The target is Cytoplasmic protein, with the sequence: MNDEYLNQLYSDIAQIVAETIPEEWEKFYLYGEVVEGKQTSRFYYYPMNRDEPIYSHNIPELFTMSEEEYYRLWNNLLDTMQELKKAFVANKQEPWTNFTMIVDKTGKMNMDFSYEDLSNTDPHERRTIWNYELLGIMPKSNSGRQILQQYLEEKEKEGNS

The starting minibinder has the sequence: MLTLRQQYEIMKAEIEEELGVEISDLEDVEQYEIFQEFFFSKKVFKKSDYEELKELLKKKVLQ

Every structure and effect described here is a computed prediction that no experiment has confirmed.

What happens when we change Val29 to Ile in the binder's second helix? The substitution is predicted to strengthen binding, and this candidate becomes the best design so far. Neither side chain keeps a steady contact with the target here, so the benefit may be indirect. Elsewhere, binder Glu30 gains a hydrogen bond to the backbone of target Lys140, binder Glu37 settles against target Tyr55, and the backbone of binder Phe40 bonds to target Thr40.

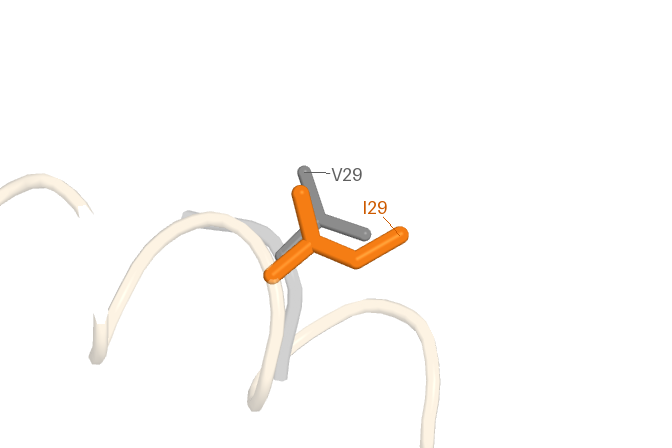
Val29 to Ile, with the old side chain gray and the new one orange; target residues, blue in close-ups, are too distant to appear here. In every panel, a dashed line is a polar contact in that particular model; only those that persist from model to model count as bonds in the text.

What about Glu27 to Ala, in the same helix? Predicted binding weakens, so Glu27 stays. The glutamate rests against target Ser141 and hydrogen bonds to the backbone of Asn142, while alanine, short and nonpolar, does neither. Binder Glu30 also loses contacts with Pro139 and Lys140 in that stretch of the target.

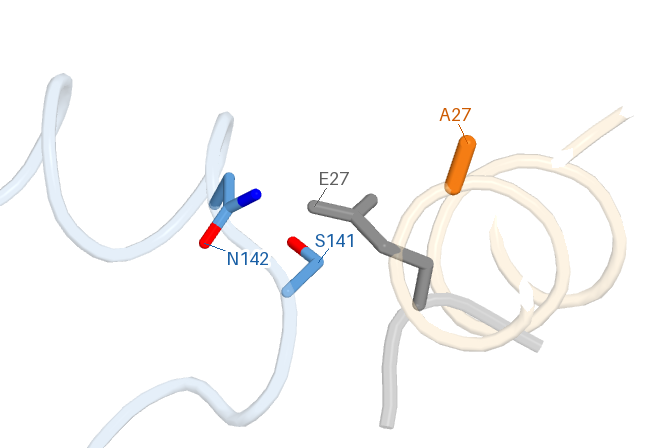
Glu27 to Ala, beside target Ser141 and Asn142.

How does the binder respond to Phe40 to Gln, near the end of the second helix? This is predicted to weaken binding greatly, and it is dropped. The phenylalanine ring lies among target His57, Tyr70, Tyr71 and Trp74; with glutamine, the binder cannot be placed on the target with confidence. A flexible polar amide is probably a poor substitute for a broad hydrophobic ring in such aromatic surroundings.

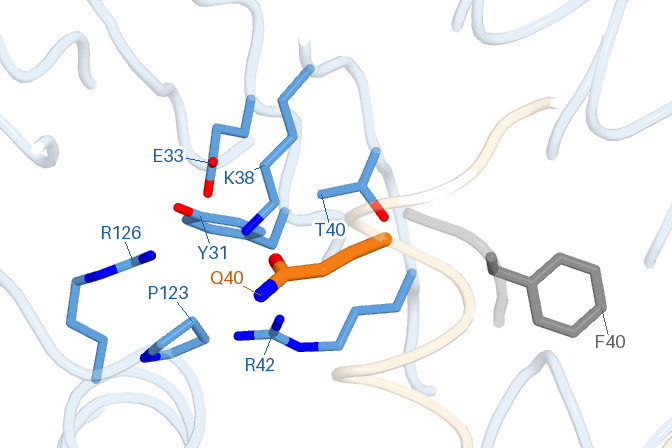
Phe40 to Gln, laid onto the earlier design's pose, with target residues including Lys38, Thr40 and Arg42.

One position along, what does Ser41 to Lys do? It is expected to weaken binding sharply, so serine remains. Serine only grazes target Lys38, Gln39 and Thr40, yet the lysine candidate has no reliable bound arrangement. A long, positive side chain may be repelled by target Lys38.

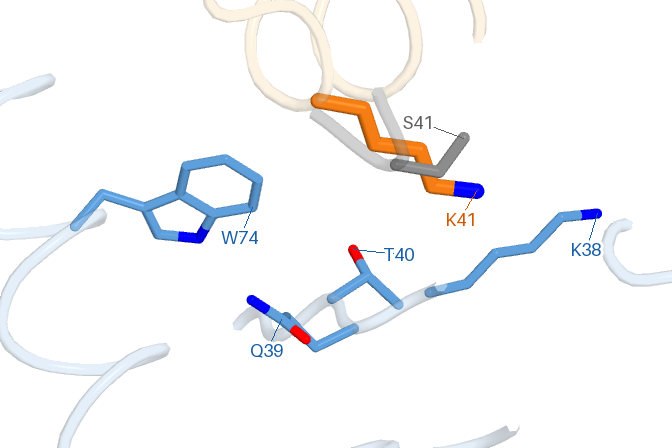
Ser41 to Lys, with target Lys38, Gln39, Thr40 and Trp74.

What if we combine Leu4 to Gln in the first helix with Gln63 to Met at the binder's tail? The pair is predicted to weaken binding by a wide margin, and neither is kept. Beforehand, the backbone of binder Leu4 hydrogen bonds to target Glu67, while binder Gln63 touches target Ser143 and bonds through its backbone to Gln146. Afterward, the binder's placement is too uncertain to read, and we cannot tell which substitution is responsible.

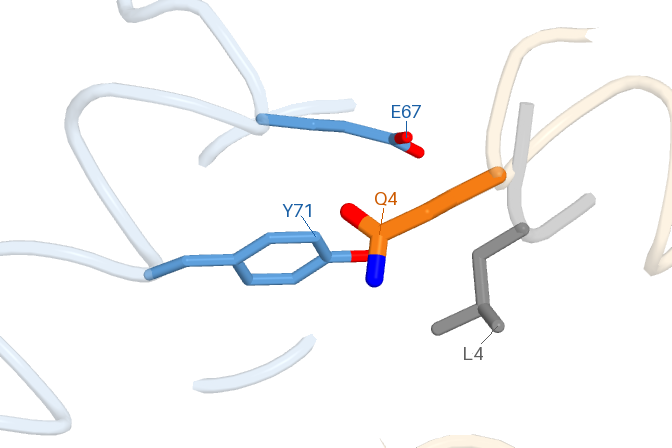
Leu4 to Gln, laid onto the earlier design's pose, near target Glu67 and Tyr71.

Back in the second helix, what would you expect from Tyr32 to Asp? Modelled binding weakens greatly, and tyrosine is retained. It makes only light contact with target Asn58 and Glu61, but with aspartate no dependable complex emerges. Putting a negative charge near target Glu61 could be the cause, as could aspartate's poor fit to helices.

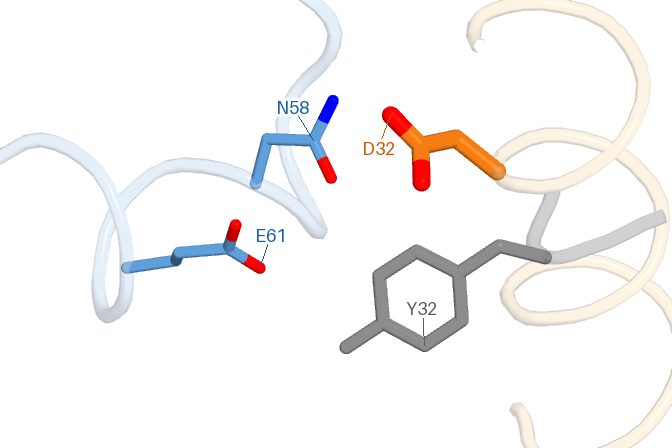
Tyr32 to Asp, laid onto the earlier design's pose, beside target Asn58 and Glu61.

What follows from Lys43 to Arg, in the loop after that helix? Binding is predicted to strengthen, and Arg43 joins Ile29 in the best design so far. Lysine has no lasting partner, whereas arginine forms a salt bridge with target Asp79, lies against Leu78, and hydrogen bonds to Gln39, Asn75 and Gln82. Since the charge is unchanged, the gain likely comes from arginine's reach and its flat guanidinium group, which donates hydrogen bonds in several directions.

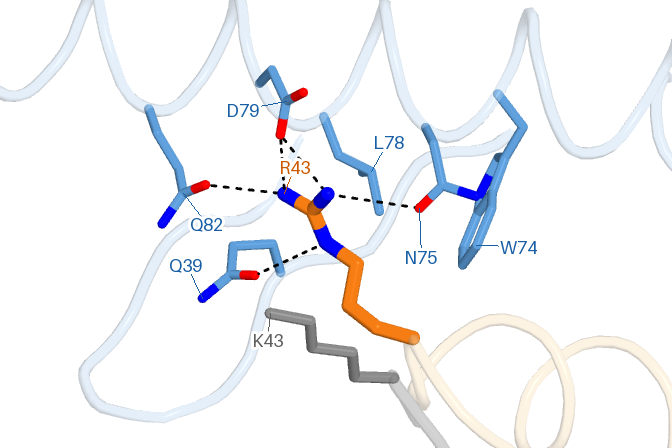
Lys43 to Arg, among target Gln39, Trp74, Asn75, Leu78, Asp79 and Gln82.

How does Glu30 to His fare in the second helix? The prediction is much weaker binding, so the candidate is set aside. Glutamate hydrogen bonds to target His124, Ser141 and Ser143, while histidine merely brushes the serines. The salt bridge from binder Glu33 to target Arg127 disappears too, suggesting that the carboxylate at position 30 helps seat the surrounding helix.

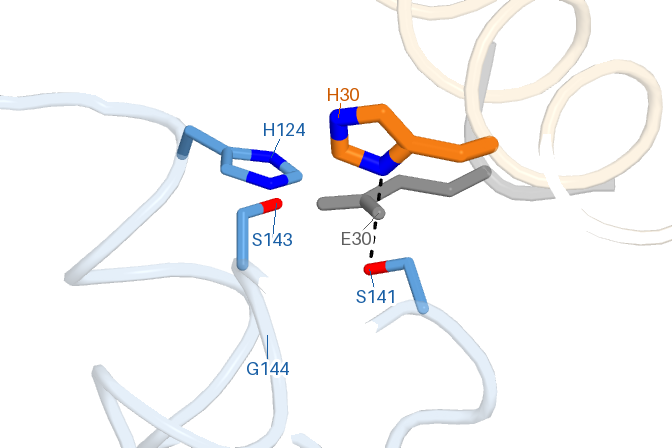
Glu30 to His, with target His124, Ser141, Ser143 and Gly144.

Returning to the binder's loop, what does Arg43 to Ile bring? It is computed to weaken binding severely, and arginine stays. Isoleucine just reaches target Tyr71, and its hydrocarbon side chain can replace neither the salt bridge to Asp79 nor the hydrogen bonds around it. This patch appears to favor a long side chain with a polar tip.

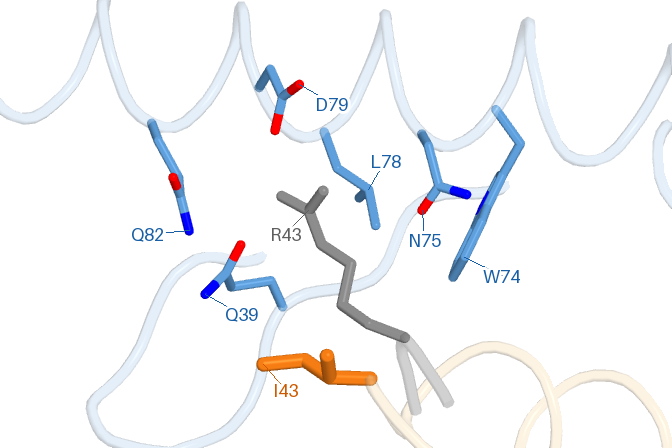
Arg43 to Ile, with target residues including Gln39, Asn75, Asp79 and Gln82.

And next door, Lys42 to Tyr? This substitution is predicted to weaken binding and is left behind. Lysine lightly touches target Trp74, whereas tyrosine leans on target Lys38. These contacts do not explain the decline.

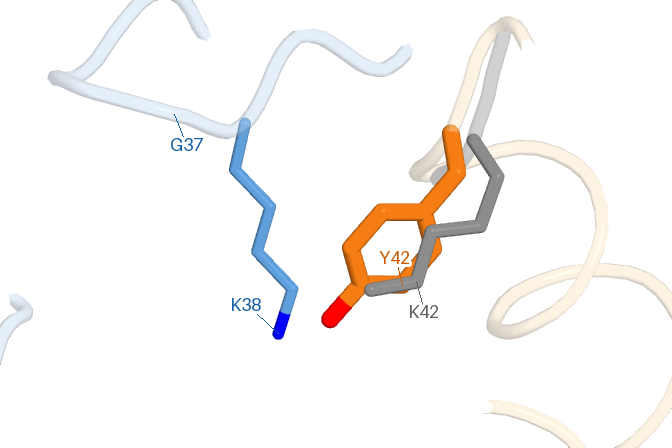
Lys42 to Tyr, near target Gly37 and Lys38.

What comes of pairing Leu4 to Val in the first helix with Leu26 to Glu in the second? Together they strengthen predicted binding, and both are carried forward. Valine keeps the backbone hydrogen bond to target Glu67 and now also nestles against that residue. Glutamate lies against target Lys140 as leucine did, but brings a complementary charge. Binder Ile29 also reaches that lysine, and binder Glu27 gains a hydrogen bond to target Asn142. Neither substitution is tested alone, so the credit belongs to the pair.

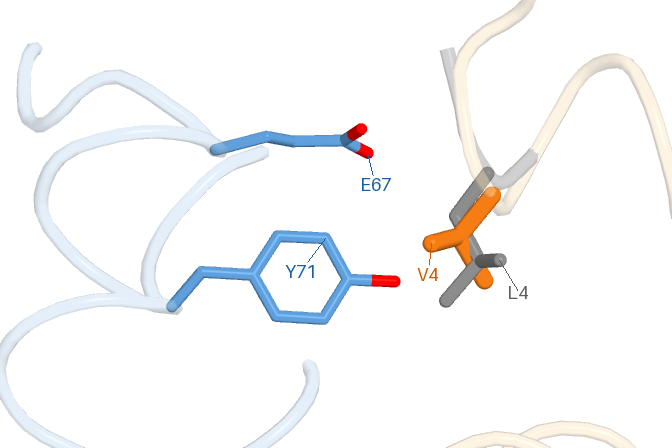
Leu4 to Val, beside target Glu67 and Tyr71.

What is the effect of Glu30 to Lys in the second helix? A large weakening of binding is predicted, so glutamate remains. Lysine still sits against target His124 and Ser141, and it bonds to Ser143, but the hydrogen bonds to target Ser141 and the backbone of Lys140 are gone. Glutamate accepts hydrogen bonds where lysine donates them. With histidine also faring poorly, this target loop seems to prefer a carboxylate.

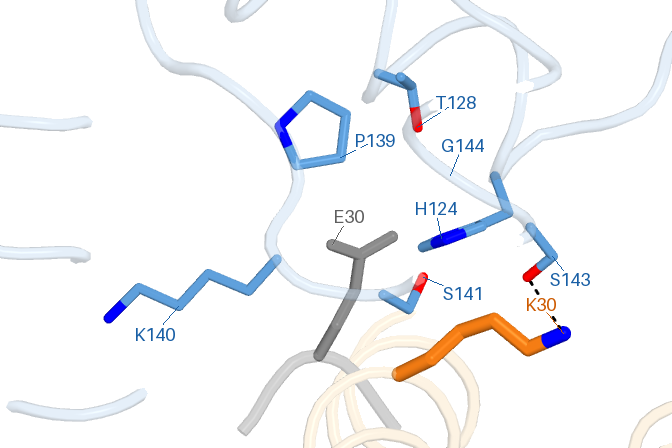
Glu30 to Lys, with target residues including His124, Lys140, Ser141 and Ser143.

At the end of that helix, how does Ser41 to Glu turn out? Predicted binding is about the same, and the best design so far keeps serine. Glutamate forms a salt bridge with target Lys38 and a hydrogen bond to Thr40, which fits the idea that charge counted against lysine here. Losses elsewhere, including the contact of binder Glu30 with target His124, may offset those gains.

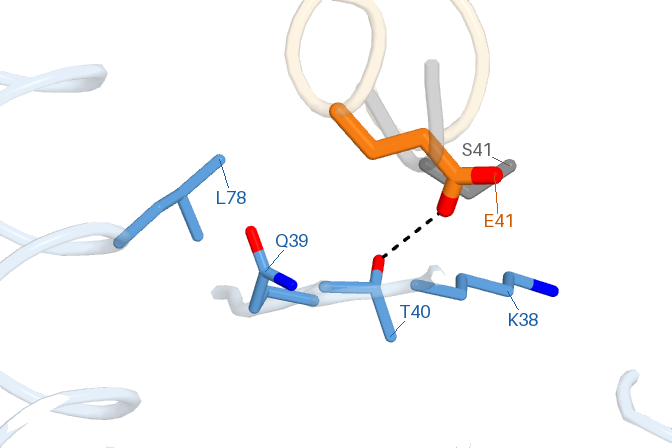
Ser41 to Glu, with target Lys38, Gln39, Thr40 and Leu78.

What if Glu37 to Asn in the second helix comes with Lys42 to Arg in the loop? The combination is predicted to weaken binding greatly and is discarded. Binder Glu37 forms salt bridges with target Arg42 and Arg127 and a hydrogen bond to Tyr55; the shorter, neutral asparagine only rests against Arg127. The binder's new arginine skims target Gln39 and Trp74, about as loosely engaged as the lysine it replaces. The lost salt bridges are a plausible cause, though the substitutions are not separated.

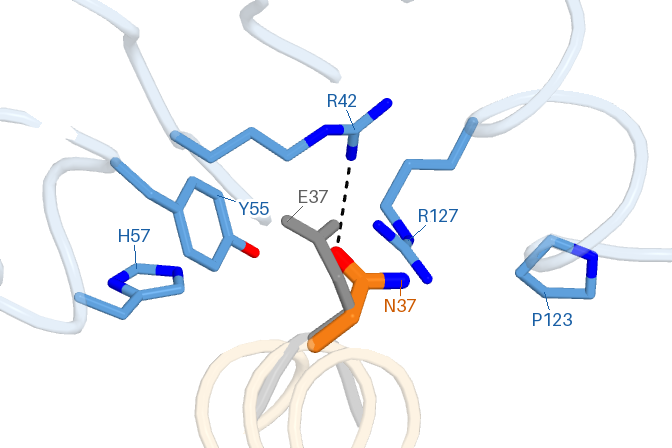
Glu37 to Asn, with target Arg42, Tyr55, His57, Pro123 and Arg127.

How do Glu27 to Asp and Glu37 to Leu work together in the second helix? They are expected to weaken binding, so both glutamates stay. Aspartate keeps the charge but, perhaps because it is shorter, loses touch with target Ser141 and Asn142. Leucine fits against target Pro123, His124 and Arg127 but cannot form salt bridges. That nonpolar contact may offer some compensation, although each substitution's share is unknown.

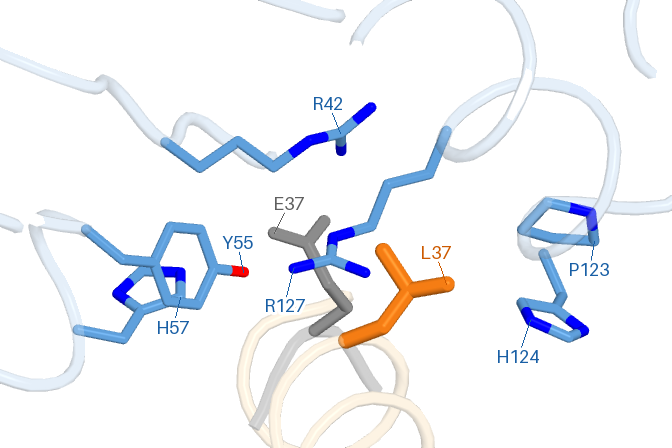
Glu37 to Leu, with target residues including Arg42, Pro123, His124 and Arg127.

In the binder's third helix, what does Lys60 to Ile do? It is predicted to strengthen binding and enters the best design so far. Lysine's salt bridge to target Asp122 is lost, but isoleucine stays against His124, and its backbone gains a hydrogen bond to target Ser143. Farther off, binder Arg5 and Tyr32 close in on target Glu61, while binder Glu27 loses its hydrogen bonds to target Asn142. A better overall fit may outweigh the bonds given up.

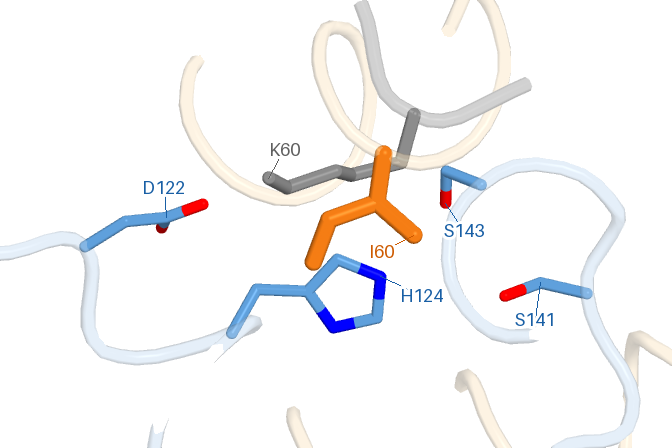
Lys60 to Ile, with target Asp122, His124, Ser141 and Ser143.

Near the start of the binder, what about Thr3 to Val? Modelled binding is essentially unchanged, so threonine stays. It scarcely meets target Glu67, whereas valine bonds to that residue through its backbone. Binder Leu2 gains contacts while binder Val4 and Arg5 lose some, which looks like an even trade.

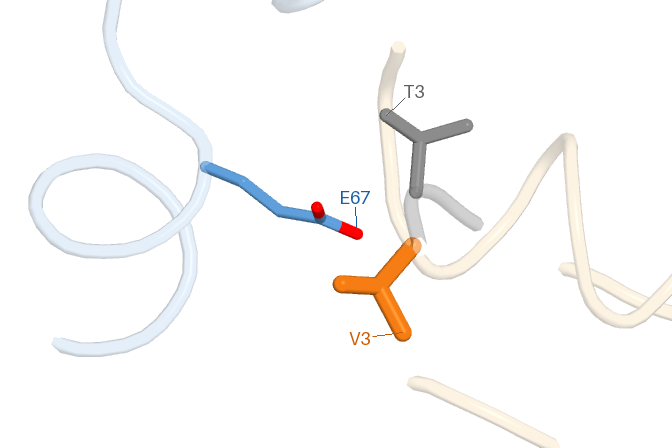
Thr3 to Val, beside target Glu67.

The best design overall carries Leu4 to Val, Leu26 to Glu, Val29 to Ile, Lys43 to Arg and Lys60 to Ile. It is predicted to bind far more strongly than the starting design, with a confidently modelled interface.

Its sequence is: MLTVRQQYEIMKAEIEEELGVEISDEEDIEQYEIFQEFFFSKRVFKKSDYEELKELLKKIVLQ

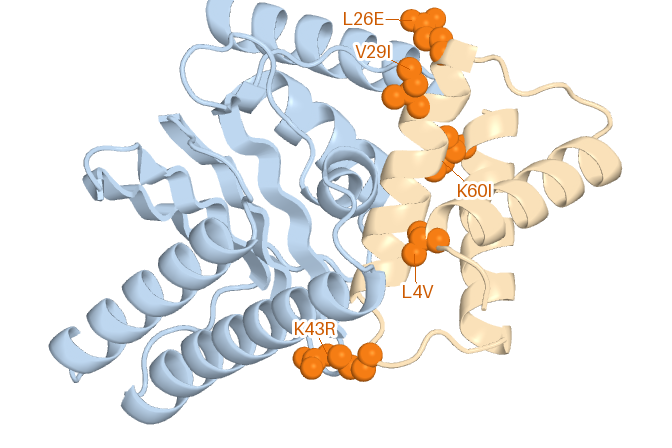
The whole final complex, with the target pale blue, the binder pale orange and the side chains that differ from the start as orange spheres.

So what does this target want from a binder? The predictions favor an acidic second helix with an aromatic anchor. Binder Phe40 sits among target His57, Tyr70, Tyr71 and Trp74. Binder Glu30 hydrogen bonds to the target loop at Lys140 and Ser141, with a full-length glutamate at binder position 27 alongside. Binder Glu33 and Glu37 pair with target Arg127, and Glu37 also with target Arg42, while binder Tyr32 meets target Glu61.

The predictions also favor arginine at binder position 43, facing target Gln39 and Asp79, and isoleucine at binder positions 29 and 60. Binder Val4 and Glu26 are favored as a pair, with Glu26 forming a salt bridge to target Arg145 in the final design.

In the binder, they argue against a polar amide at 40, histidine or lysine at 30, aspartate at 32, lysine at 41, tyrosine at 42, isoleucine at 43 and a shortened side chain at 27. Removing the charge at 37 also looks costly, though it is tested only in combination. An added salt bridge need not improve predicted binding, as binder position 41 shows, and a lost one need not harm it, as at 60, so each is best judged alongside the rest of the interface.